Scientist: The target is a toxin from Micrococcales, possibly just one domain of it: MSITWSSAAGKHGIARDEVIFAMSRAHLVVDPFGPRRAGRLRPPALYIGPSRSGTLEILAMHEPPRHIFVFHVMRLRHSTAAAVGYEGEGT

The starting antibody Fv, numbered sequentially along each chain, is: VH: EVKLVESGGGLVKPGGSLKLSCAASGFTSDVYLMSWVRQTADKRLEWVASILFTGYASYSGSVKGRFTISRDIARNILYLQMSSLRSEDTAMYYCARDDVLNSDLHYWGQGTLVTVSA VL: DVVVTQTPLSLPVSLGDQASISCRSSQSLLDKYGNTYVEWYLQKPGQSPKLLIYKVSNRASGVPDRFSGSGSGTDFTLKISRVEAEDLGVYYCFQASHNPPTFGGGTKLEIK

This is the structural model for those sequences.
């Protein structure tokens, strides 16, 4: 298994261990989240999960057999929570 | 000490259902892969299904649509819900886990036997 | 599916012999990220399988250095430099570079 990260995933200064914890303990997972992106085998999944930096929103793609590509990480936005009907921690 | 213990195997008729459990203990990593692997009487091994720490599940073509892998994170239990069972599903079912993410099946349980017979 | 073919199916040896087991895949096991997920497992009689080698050539924790893995592309080898009684059993190669992950048919290492 491997995990790769876009440059954009680091743009908000959230450490990779925080992202892993948030995904493993997610409050909500939306899979699929939106349409397949160009050049990708599958639509992304959205994770809303806890971290020491607060509640995060994370977009990742799972590629068979066991590859994970994380390309969006930031603190949960109200617009994201509203879009998926999330009313828990961080709203 | 890490440990995996499978249970829930037994004798079932074709078309029947069975739910396997795997109790995991001693593991502390948030990053993992857990899998079901089966071994038939001829000693061949076949990967059945896996689930990542993210909840992403994958299935062999032979079981897709009939089996569901799932987990109880709080209790560290892996499940395999089997339905529409066939004689070809007769095997020893092993639970396996990897936390290092450089391999797939680092730790194995003892297995639980599933027999599908008329 | 990627077919993984092991040879020989049975490998009779004397204790202290060198043993070599071959694993050949129907397509390259080098993935698009530059990784090759080839693993070797030993199943001793009455036991579940145990990991020996991961990523072609890396020994799992506690595996003696008489075990070595090598290879690339489609051809992979497990070598045991000096067979001991505890090494007897069935050896499986396994690829996880492609979905579905697949096992070889096994090689039984046994005393002549």
């Amino acid at each position: 298994m491997s995990i790769t990260w876009s440059s954009a995933a680091g743009k908000h200064g959230i450490a990779r261990d925080e992202v892993i914890f948030a995904m493993s303990r997610a409050h909500l997972v939306v899979d699929p989240f939106g349409p397949r992106r160009a050049g990708r085998l599958r639509p992304p999944a959205l994770y809303i999960g806890p971290s020491r930096s607060g509640t995060l929103e994370i977009l990742a793609m799972h590629e068979p057999p066991r590859h994970i590509f994380v390309f969006h990480v930031m603190r949960l936005r109200h617009s994201t929570a509203a879009a998926v009907g999330y009313e828990g921690e961080g709203t | 000490e890490v440990k995996l213990v499978e249970s829930g195997g037994g004798l079932v008729k074709p078309g029947g259902s069975l739910k396997l459990s795997c109790a995991a203990s001693g593991f502390t990593s948030d990053v993992y892969l857990m899998s079901w692997v089966r071994q038939t009487a001829d000693k061949r091994l076949e990967w059945v299904a896996s689930i990542l720490f993210t909840g992403y599940a994958s299935y062999s073509g032979s079981v897709k649509g009939r089996f569901t892998i799932s987990r109880d994170i709080a209790r560290n239990i892996l499940y395999l819900q089997m339905s529409s069972l066939r004689s070809e599903d007769t095997a020893m079912y092993y639970c396996a886990r990897d936390d290092v993410l450089n391999s797939d099946l680092h730790y194995w349980g003892q297995g639980t036997l599933v027999t599908v017979s008329a | 599916d990627v077919v993984v073919t092991q040879t020989p199916l049975s490998l009779p040896v004397s204790l202290g012999d060198q043993a070599s087991i071959s694993c050949r895949s129907s397509q390259s096991l080098l993935d698009k990220y530059g990784n090759t997920y080839v693993e070797w497992y030993l199943q001793k009689p009455g036991q579940s399988p145990k990991l020996l080698i991961y990523k072609v050539s890396n020994r799992a924790s506690g595996v003696p250095d008489r075990f070595s893995g090598s290879g690339s592309g489609t051809d992979f080898t497990l070598k045991i430099s000096r067979v001991e009684a505890e090494d007897l059993g069935v050896y499986y190669c396994f690829q996880a570079s492609h979905n579905p992950p697949t096992f070889g048919g096994g090689t039984k290492l046994e005393i002549k």

Colleague: All structures and effects here come from computer predictions, with nothing measured in a lab.

Scientist: What does heavy-chain F53W with light-chain Y37R+S97R+N99L do? F53 lies against the target's M1, I3, I20, S24 and I68. Y37 grazes M1 and S2, S97 grazes P65, and N99 meets P64 and P65.

Colleague: The predicted effect is strongly negative, with no reliable placement of the antibody. Tryptophan may overfill the hydrophobic patch, but four substitutions share the blame. The start remains the reference, which each round builds on until something beats it.

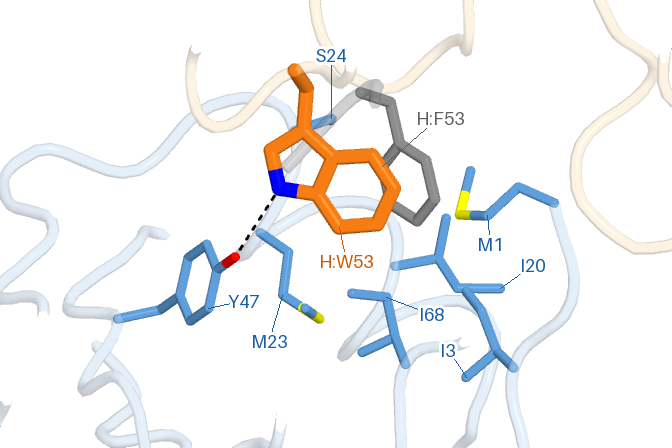
Heavy-chain F53W near target I3, I20 and I68, with the old side chain gray, the new one orange and target residues blue. Only one of the repeated predictions is pictured each time, with dashes for its possible hydrogen bonds; the description keeps to bonds found in a majority of the models.

Scientist: And heavy-chain L33Y with light-chain A96L? L33 rests against target R66, while A96 only brushes P65 and R66.

Colleague: That comes out ahead in the prediction and becomes the reference. Y33 keeps the R66 contact, L96 presses against both residues, and R66's salt bridge shifts from heavy-chain D104 to D98. The larger side chains probably enclose this target loop better.

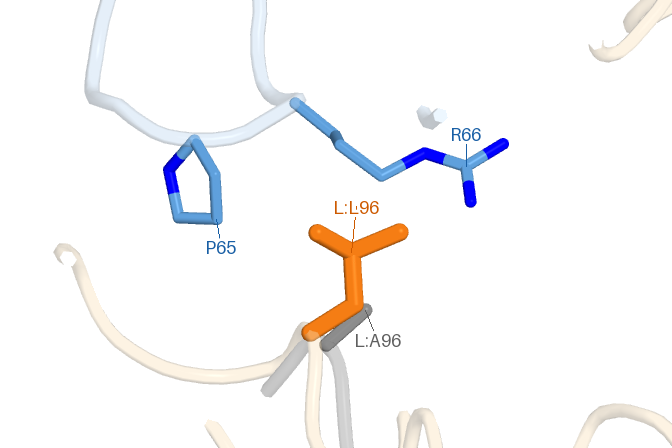
Light-chain A96L beside target P65 and R66.

Scientist: What about reverting with heavy-chain Y33L, plus light-chain Y37N? Y33 touches target R66, and Y37 skims M1 and S2.

Colleague: The pair is predicted to diminish binding. L33 still reaches R66, but N37 has no lasting contact and light-chain L96 loses P65. Either lost ring could have been supporting the fit.

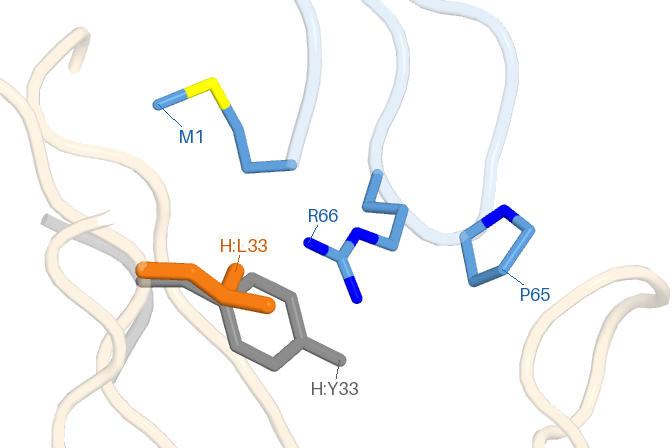
Heavy-chain Y33L with target M1, P65 and R66.

Scientist: Take heavy-chain Y33T+Y56T with light-chain N35D+L96T. Y33 touches target R66; Y56 hydrogen-bonds to R42 and covers H62 and P64. N35 grazes S2, and L96 meets P65 and R66.

Colleague: It falls far behind in the prediction. T33 only brushes M1, T56 retains just H62, and D35 touches nothing consistently. T96 hydrogen-bonds to R66, but new polar contacts apparently cannot replace the lost packing.

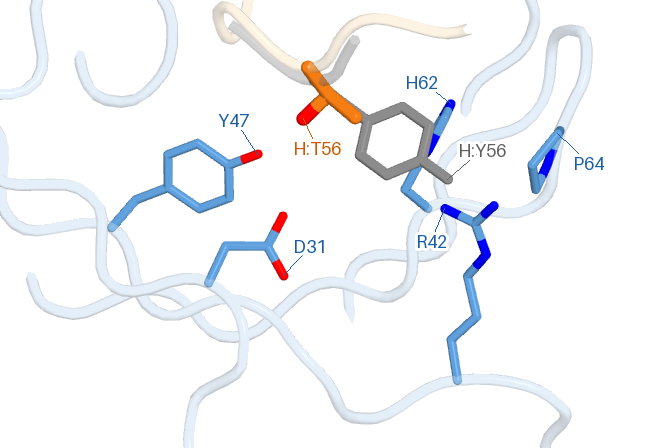
Heavy-chain Y56T near target R42, H62 and P64.

Scientist: How about heavy-chain D30L+V31T+Y56D with light-chain N35D? D30 forms a salt bridge with target R25, V31 touches I20, Y56 spans R42, H62 and P64, and N35 grazes S2.

Colleague: The predicted effect is large and negative. L30 trades the salt bridge for contact with F21, and T31 stays on I20. D56 hydrogen-bonds to H62 but sits near the target's D31, so repulsion may contribute.

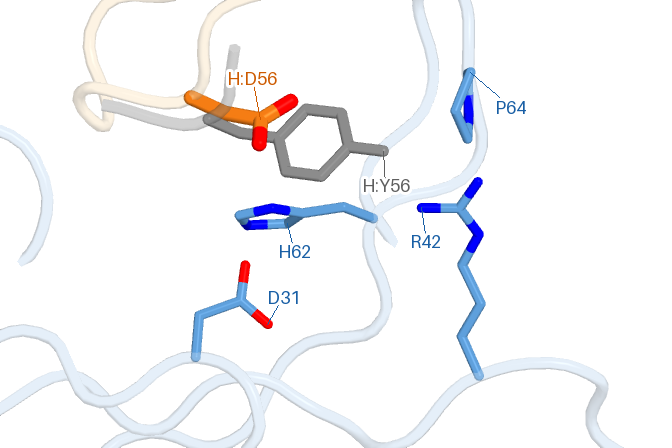
Heavy-chain Y56D near target D31, R42 and H62.

Scientist: Next is heavy-chain T54G with light-chain S97T. T54 nestles against target M23 and Y47 and hydrogen-bonds to H62; S97 skims P65.

Colleague: They are predicted to diminish binding sharply, leaving no dependable pose. Glycine lacks threonine's methyl and hydroxyl and may loosen the loop, though S97T could also matter.

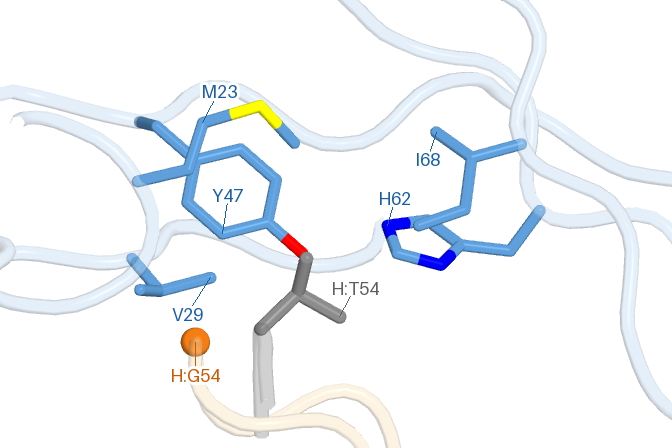
Heavy-chain T54G among target M23, Y47 and H62.

Scientist: What of heavy-chain F53S+Y56S+D98N with light-chain Y33S? F53 fills the patch around target I20 and M23, Y56 bonds to R42, and D98 pairs with R66. Light-chain Y33 hydrogen-bonds to E63 and H67.

Colleague: This lands far behind in the prediction, and the complex is uncertain. Losing three aromatic rings and a charge probably removes too much interface at once.

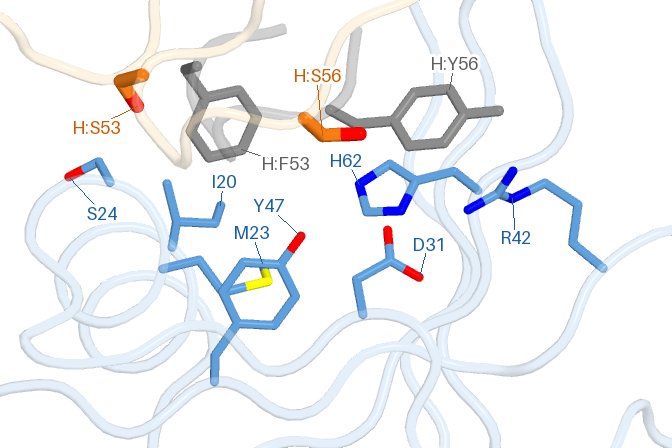
Heavy-chain F53S+Y56S, overlaid on the reference pose, near target I20, M23, R42 and H62.

Scientist: And heavy-chain Y33M+T54W? Y33 leans on target R66, and T54 sits among M23, Y47 and H62.

Colleague: A strongly negative predicted effect, without a trustworthy pose. Tryptophan may be too bulky for threonine's niche, although Y33's ring is lost too.

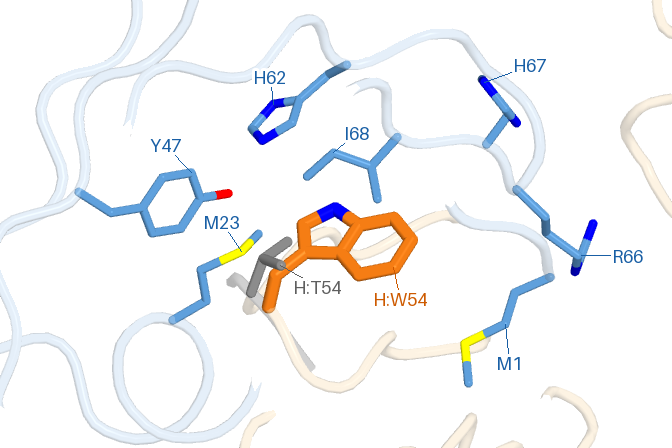
Heavy-chain T54W near target M23, Y47 and H62.

Scientist: Suppose heavy-chain T54W comes with Y56G instead. Both original residues touch target H62, and Y56 also reaches R42 and P64.

Colleague: That is predicted to diminish binding greatly, again with no clear placement. Removing the nearby ring does not rescue the tryptophan, and it may carry its own cost.

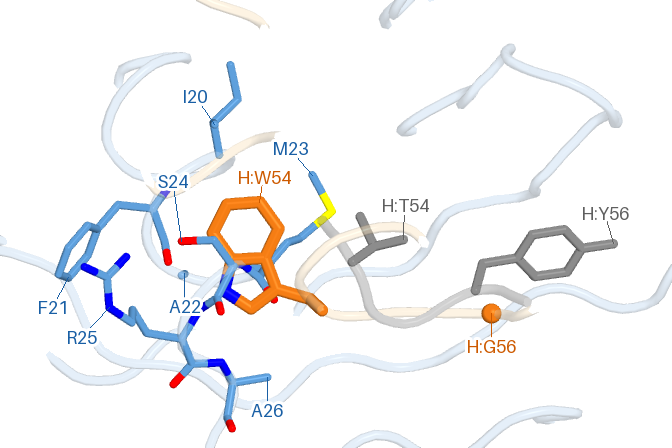
Heavy-chain T54W+Y56G, overlaid on the reference pose, with target residues I20 through A26.

Scientist: What does light-chain L96M+N99W do? L96 contacts target P65 and R66, and N99 contacts P64.

Colleague: It comes out far behind in the prediction. M96 keeps both contacts and W99 covers P64 and P65, while heavy-chain Y56 loses some packing with R42. The contacts don't explain so large a drop.

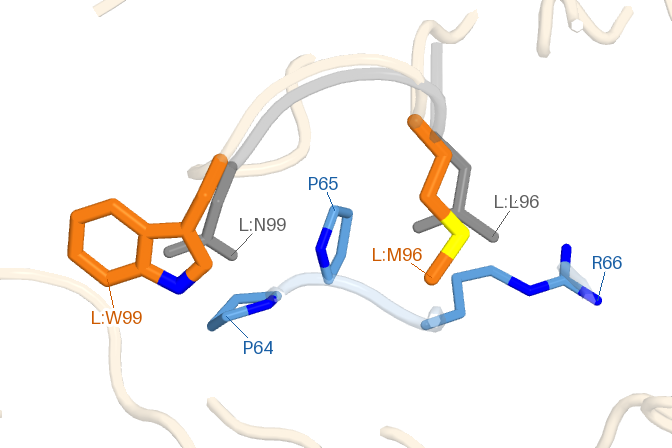
Light-chain L96M+N99W beside target P64, P65 and R66.

Scientist: Consider heavy-chain D30Q with light-chain L96I. D30 pairs with target R25, and L96 lies against P65 and R66.

Colleague: The predicted effect is heavily negative. Q30 gives up the salt bridge and merely grazes I20 and F21, while I96 retains only R66. Isoleucine's branching near the backbone may fit poorly, but neither substitution is isolated.

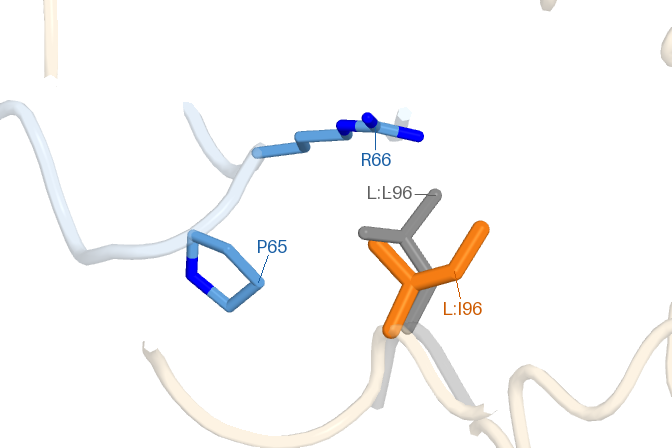
Light-chain L96I beside target P65 and R66.

Scientist: How does heavy-chain V31Y+T54I fare? V31 touches target I20, and T54 meets M23, Y47 and H62.

Colleague: Far behind in the prediction, with no convincing pose. Isoleucine branches like threonine but cannot make its side-chain hydrogen bond to H62, and Y31 may crowd the target's helix.

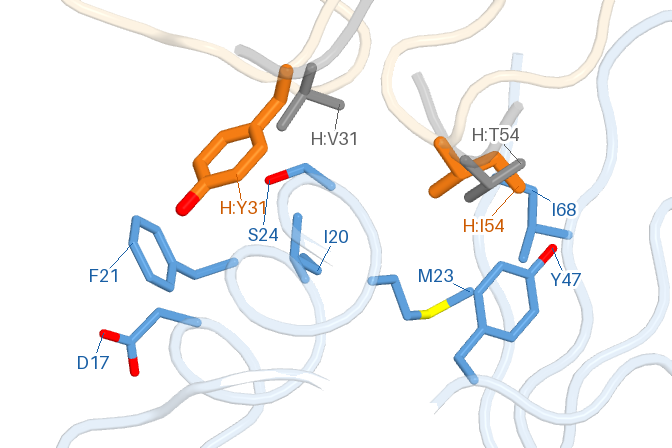
Heavy-chain V31Y+T54I near target I20, M23 and Y47.

Scientist: And heavy-chain Y56L with light-chain L96Y? Y56 bonds to target R42 and covers H62 and P64; L96 touches P65 and R66.

Colleague: They are predicted to diminish binding severely, and the pose is unresolved. Leucine offers R42 no hydroxyl, while tyrosine may put one somewhere unsuitable at 96. Either could be responsible.

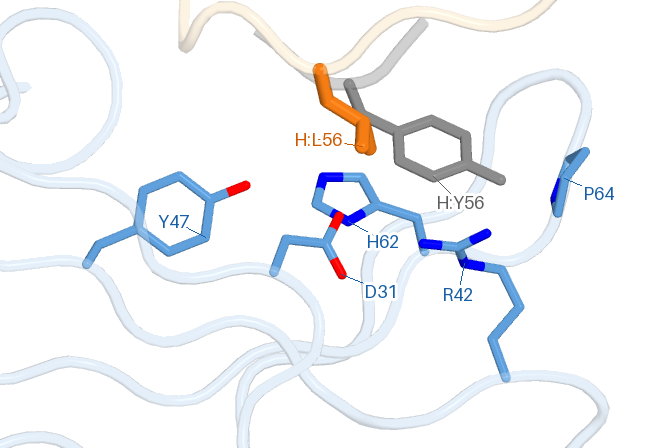
Heavy-chain Y56L, overlaid on the reference pose, near target R42, H62 and P64.

Scientist: What about light-chain L96F+P101E? L96 meets target P65 and R66, and P101 meets P65.

Colleague: The predicted effect is positive, making this the new reference. F96 lies against R66, while E101 keeps the P65 contact and adds a salt bridge to R66. An aromatic face and a carboxylate both suit arginine, so both may help.

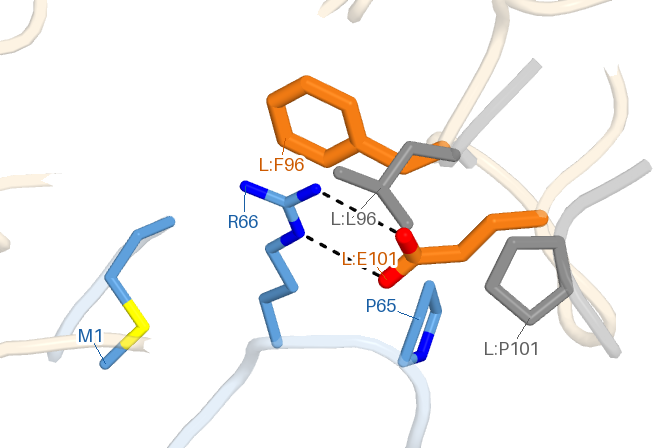
Light-chain L96F+P101E with target M1, P65 and R66.

Scientist: Then heavy-chain L52E with light-chain S97W? L52 rests on target M1 and I68, and S97 brushes P65.

Colleague: That drops far behind in the prediction. E52 keeps its neighbors and hydrogen-bonds to H62, and W97 covers P65. However, heavy-chain T54 loses its own H62 bond and F53 loses M23. A charge in this hydrophobic patch may unsettle the loop.

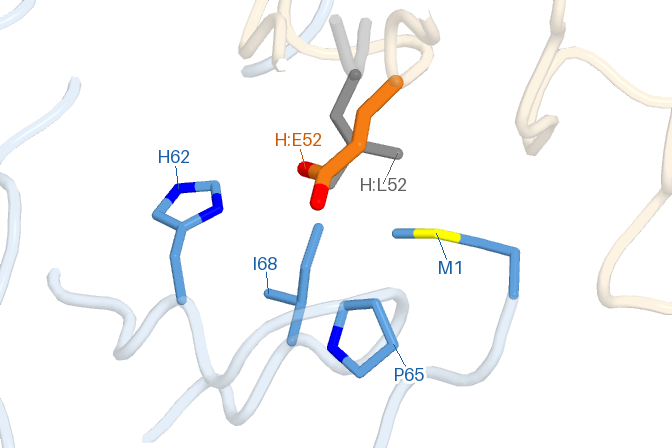
Heavy-chain L52E near target M1, H62 and I68.

Scientist: Take heavy-chain M34N+S58Y+D98H with light-chain N99L. M34 and S58 have no persistent target contacts, D98 pairs with target R66, and N99 touches P64.

Colleague: The set is predicted to boost binding and becomes the reference. Y58 and L99 both cover P64 and P65, whose nonpolar rings plausibly favor such partners. N34 stays out of contact and H98 only grazes R66, though light-chain E101 still supplies a salt bridge there. Heavy-chain D30 swaps its R25 salt bridge for a backbone hydrogen bond. No single substitution can be credited.

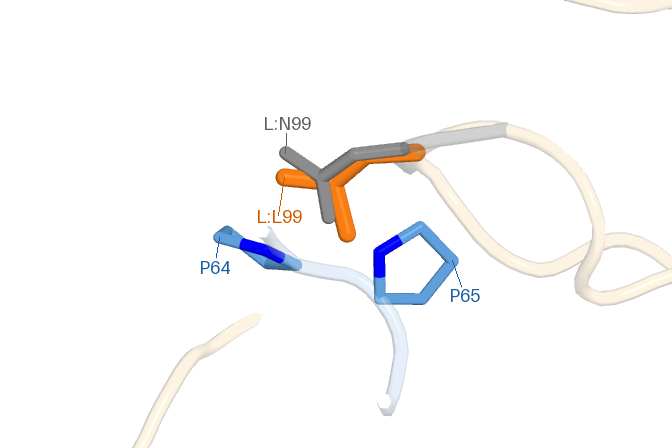
Light-chain N99L beside target P64 and P65.

Scientist: What happens with heavy-chain Y33L+Y58S and light-chain F96A+E101P? Y33 touches target M1 and hydrogen-bonds to R66, Y58 covers P64 and P65, F96 meets R66, and E101 pairs with it.

Colleague: These reversions come out behind in the prediction. L33 only skims R66, and S58 only skims P64. A96 still touches R66 and P101 touches P65, but the salt bridge is gone. The looser hold on this loop is the likely cost.

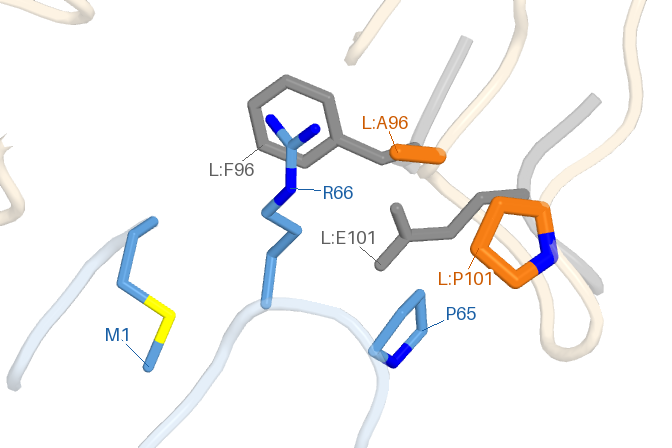
Light-chain F96A+E101P with target M1, P65 and R66.

Scientist: And heavy-chain Y56R with light-chain Y33T? Y56 bonds to target R42 and touches H62; light-chain Y33 bonds to E63 and H67.

Colleague: The predicted effect is strongly negative. R56 forms a salt bridge with target D31 and T33 still touches H67, but the tyrosines' hydrogen bonds vanish. One new charge pair apparently cannot compensate.

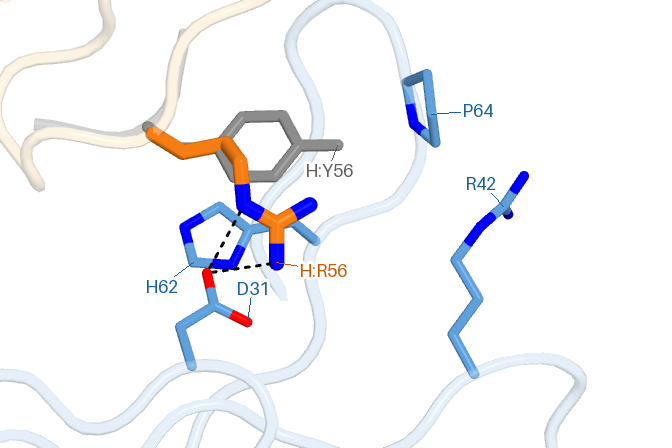
Heavy-chain Y56R near target D31, R42 and H62.

Scientist: Which design is best overall?

Colleague: The one carrying heavy-chain L33Y+M34N+S58Y+D98H and light-chain A96F+N99L+P101E. It comes out far ahead of the start in the prediction, with a confidently modelled interface: VH: EVKLVESGGGLVKPGGSLKLSCAASGFTSDVYYNSWVRQTADKRLEWVASILFTGYAYYSGSVKGRFTISRDIARNILYLQMSSLRSEDTAMYYCARHDVLNSDLHYWGQGTLVTVSA VL: DVVVTQTPLSLPVSLGDQASISCRSSQSLLDKYGNTYVEWYLQKPGQSPKLLIYKVSNRASGVPDRFSGSGSGTDFTLKISRVEAEDLGVYYCFQFSHLPETFGGGTKLEIK

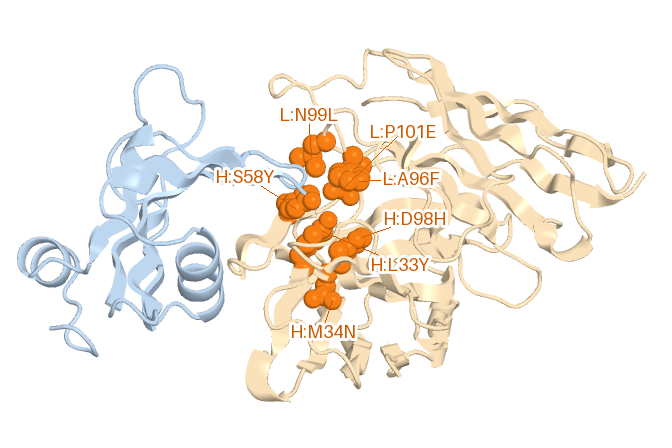
The final complex, with the target pale blue, the binder pale orange and side chains that differ from the start as orange spheres.

Scientist: So what does this target want from a binder?

Colleague: The predictions favor a close fit around the target's P64, P65 and R66. Heavy-chain Y58 and light-chain L99 give the prolines hydrophobic cover. Aromatic heavy-chain Y33 and light-chain F96 flank the arginine, and acidic light-chain E101 pairs with it.

They also favor keeping heavy-chain L52 and F53 on the hydrophobic patch around target M1, I20 and I68, and the small hydroxyl-bearing T54 beside H62. Tyrosines at heavy-chain 56 and light-chain 33 provide rings and hydrogen bonds, the first to R42 and the second to E63 and H67.

Avoid shrinking those aromatics, putting tryptophan at heavy-chain 53 or 54, or placing charge at heavy-chain 52 or 56. Because every round combines substitutions, these predicted preferences are firmer for groups of residues than for any single position.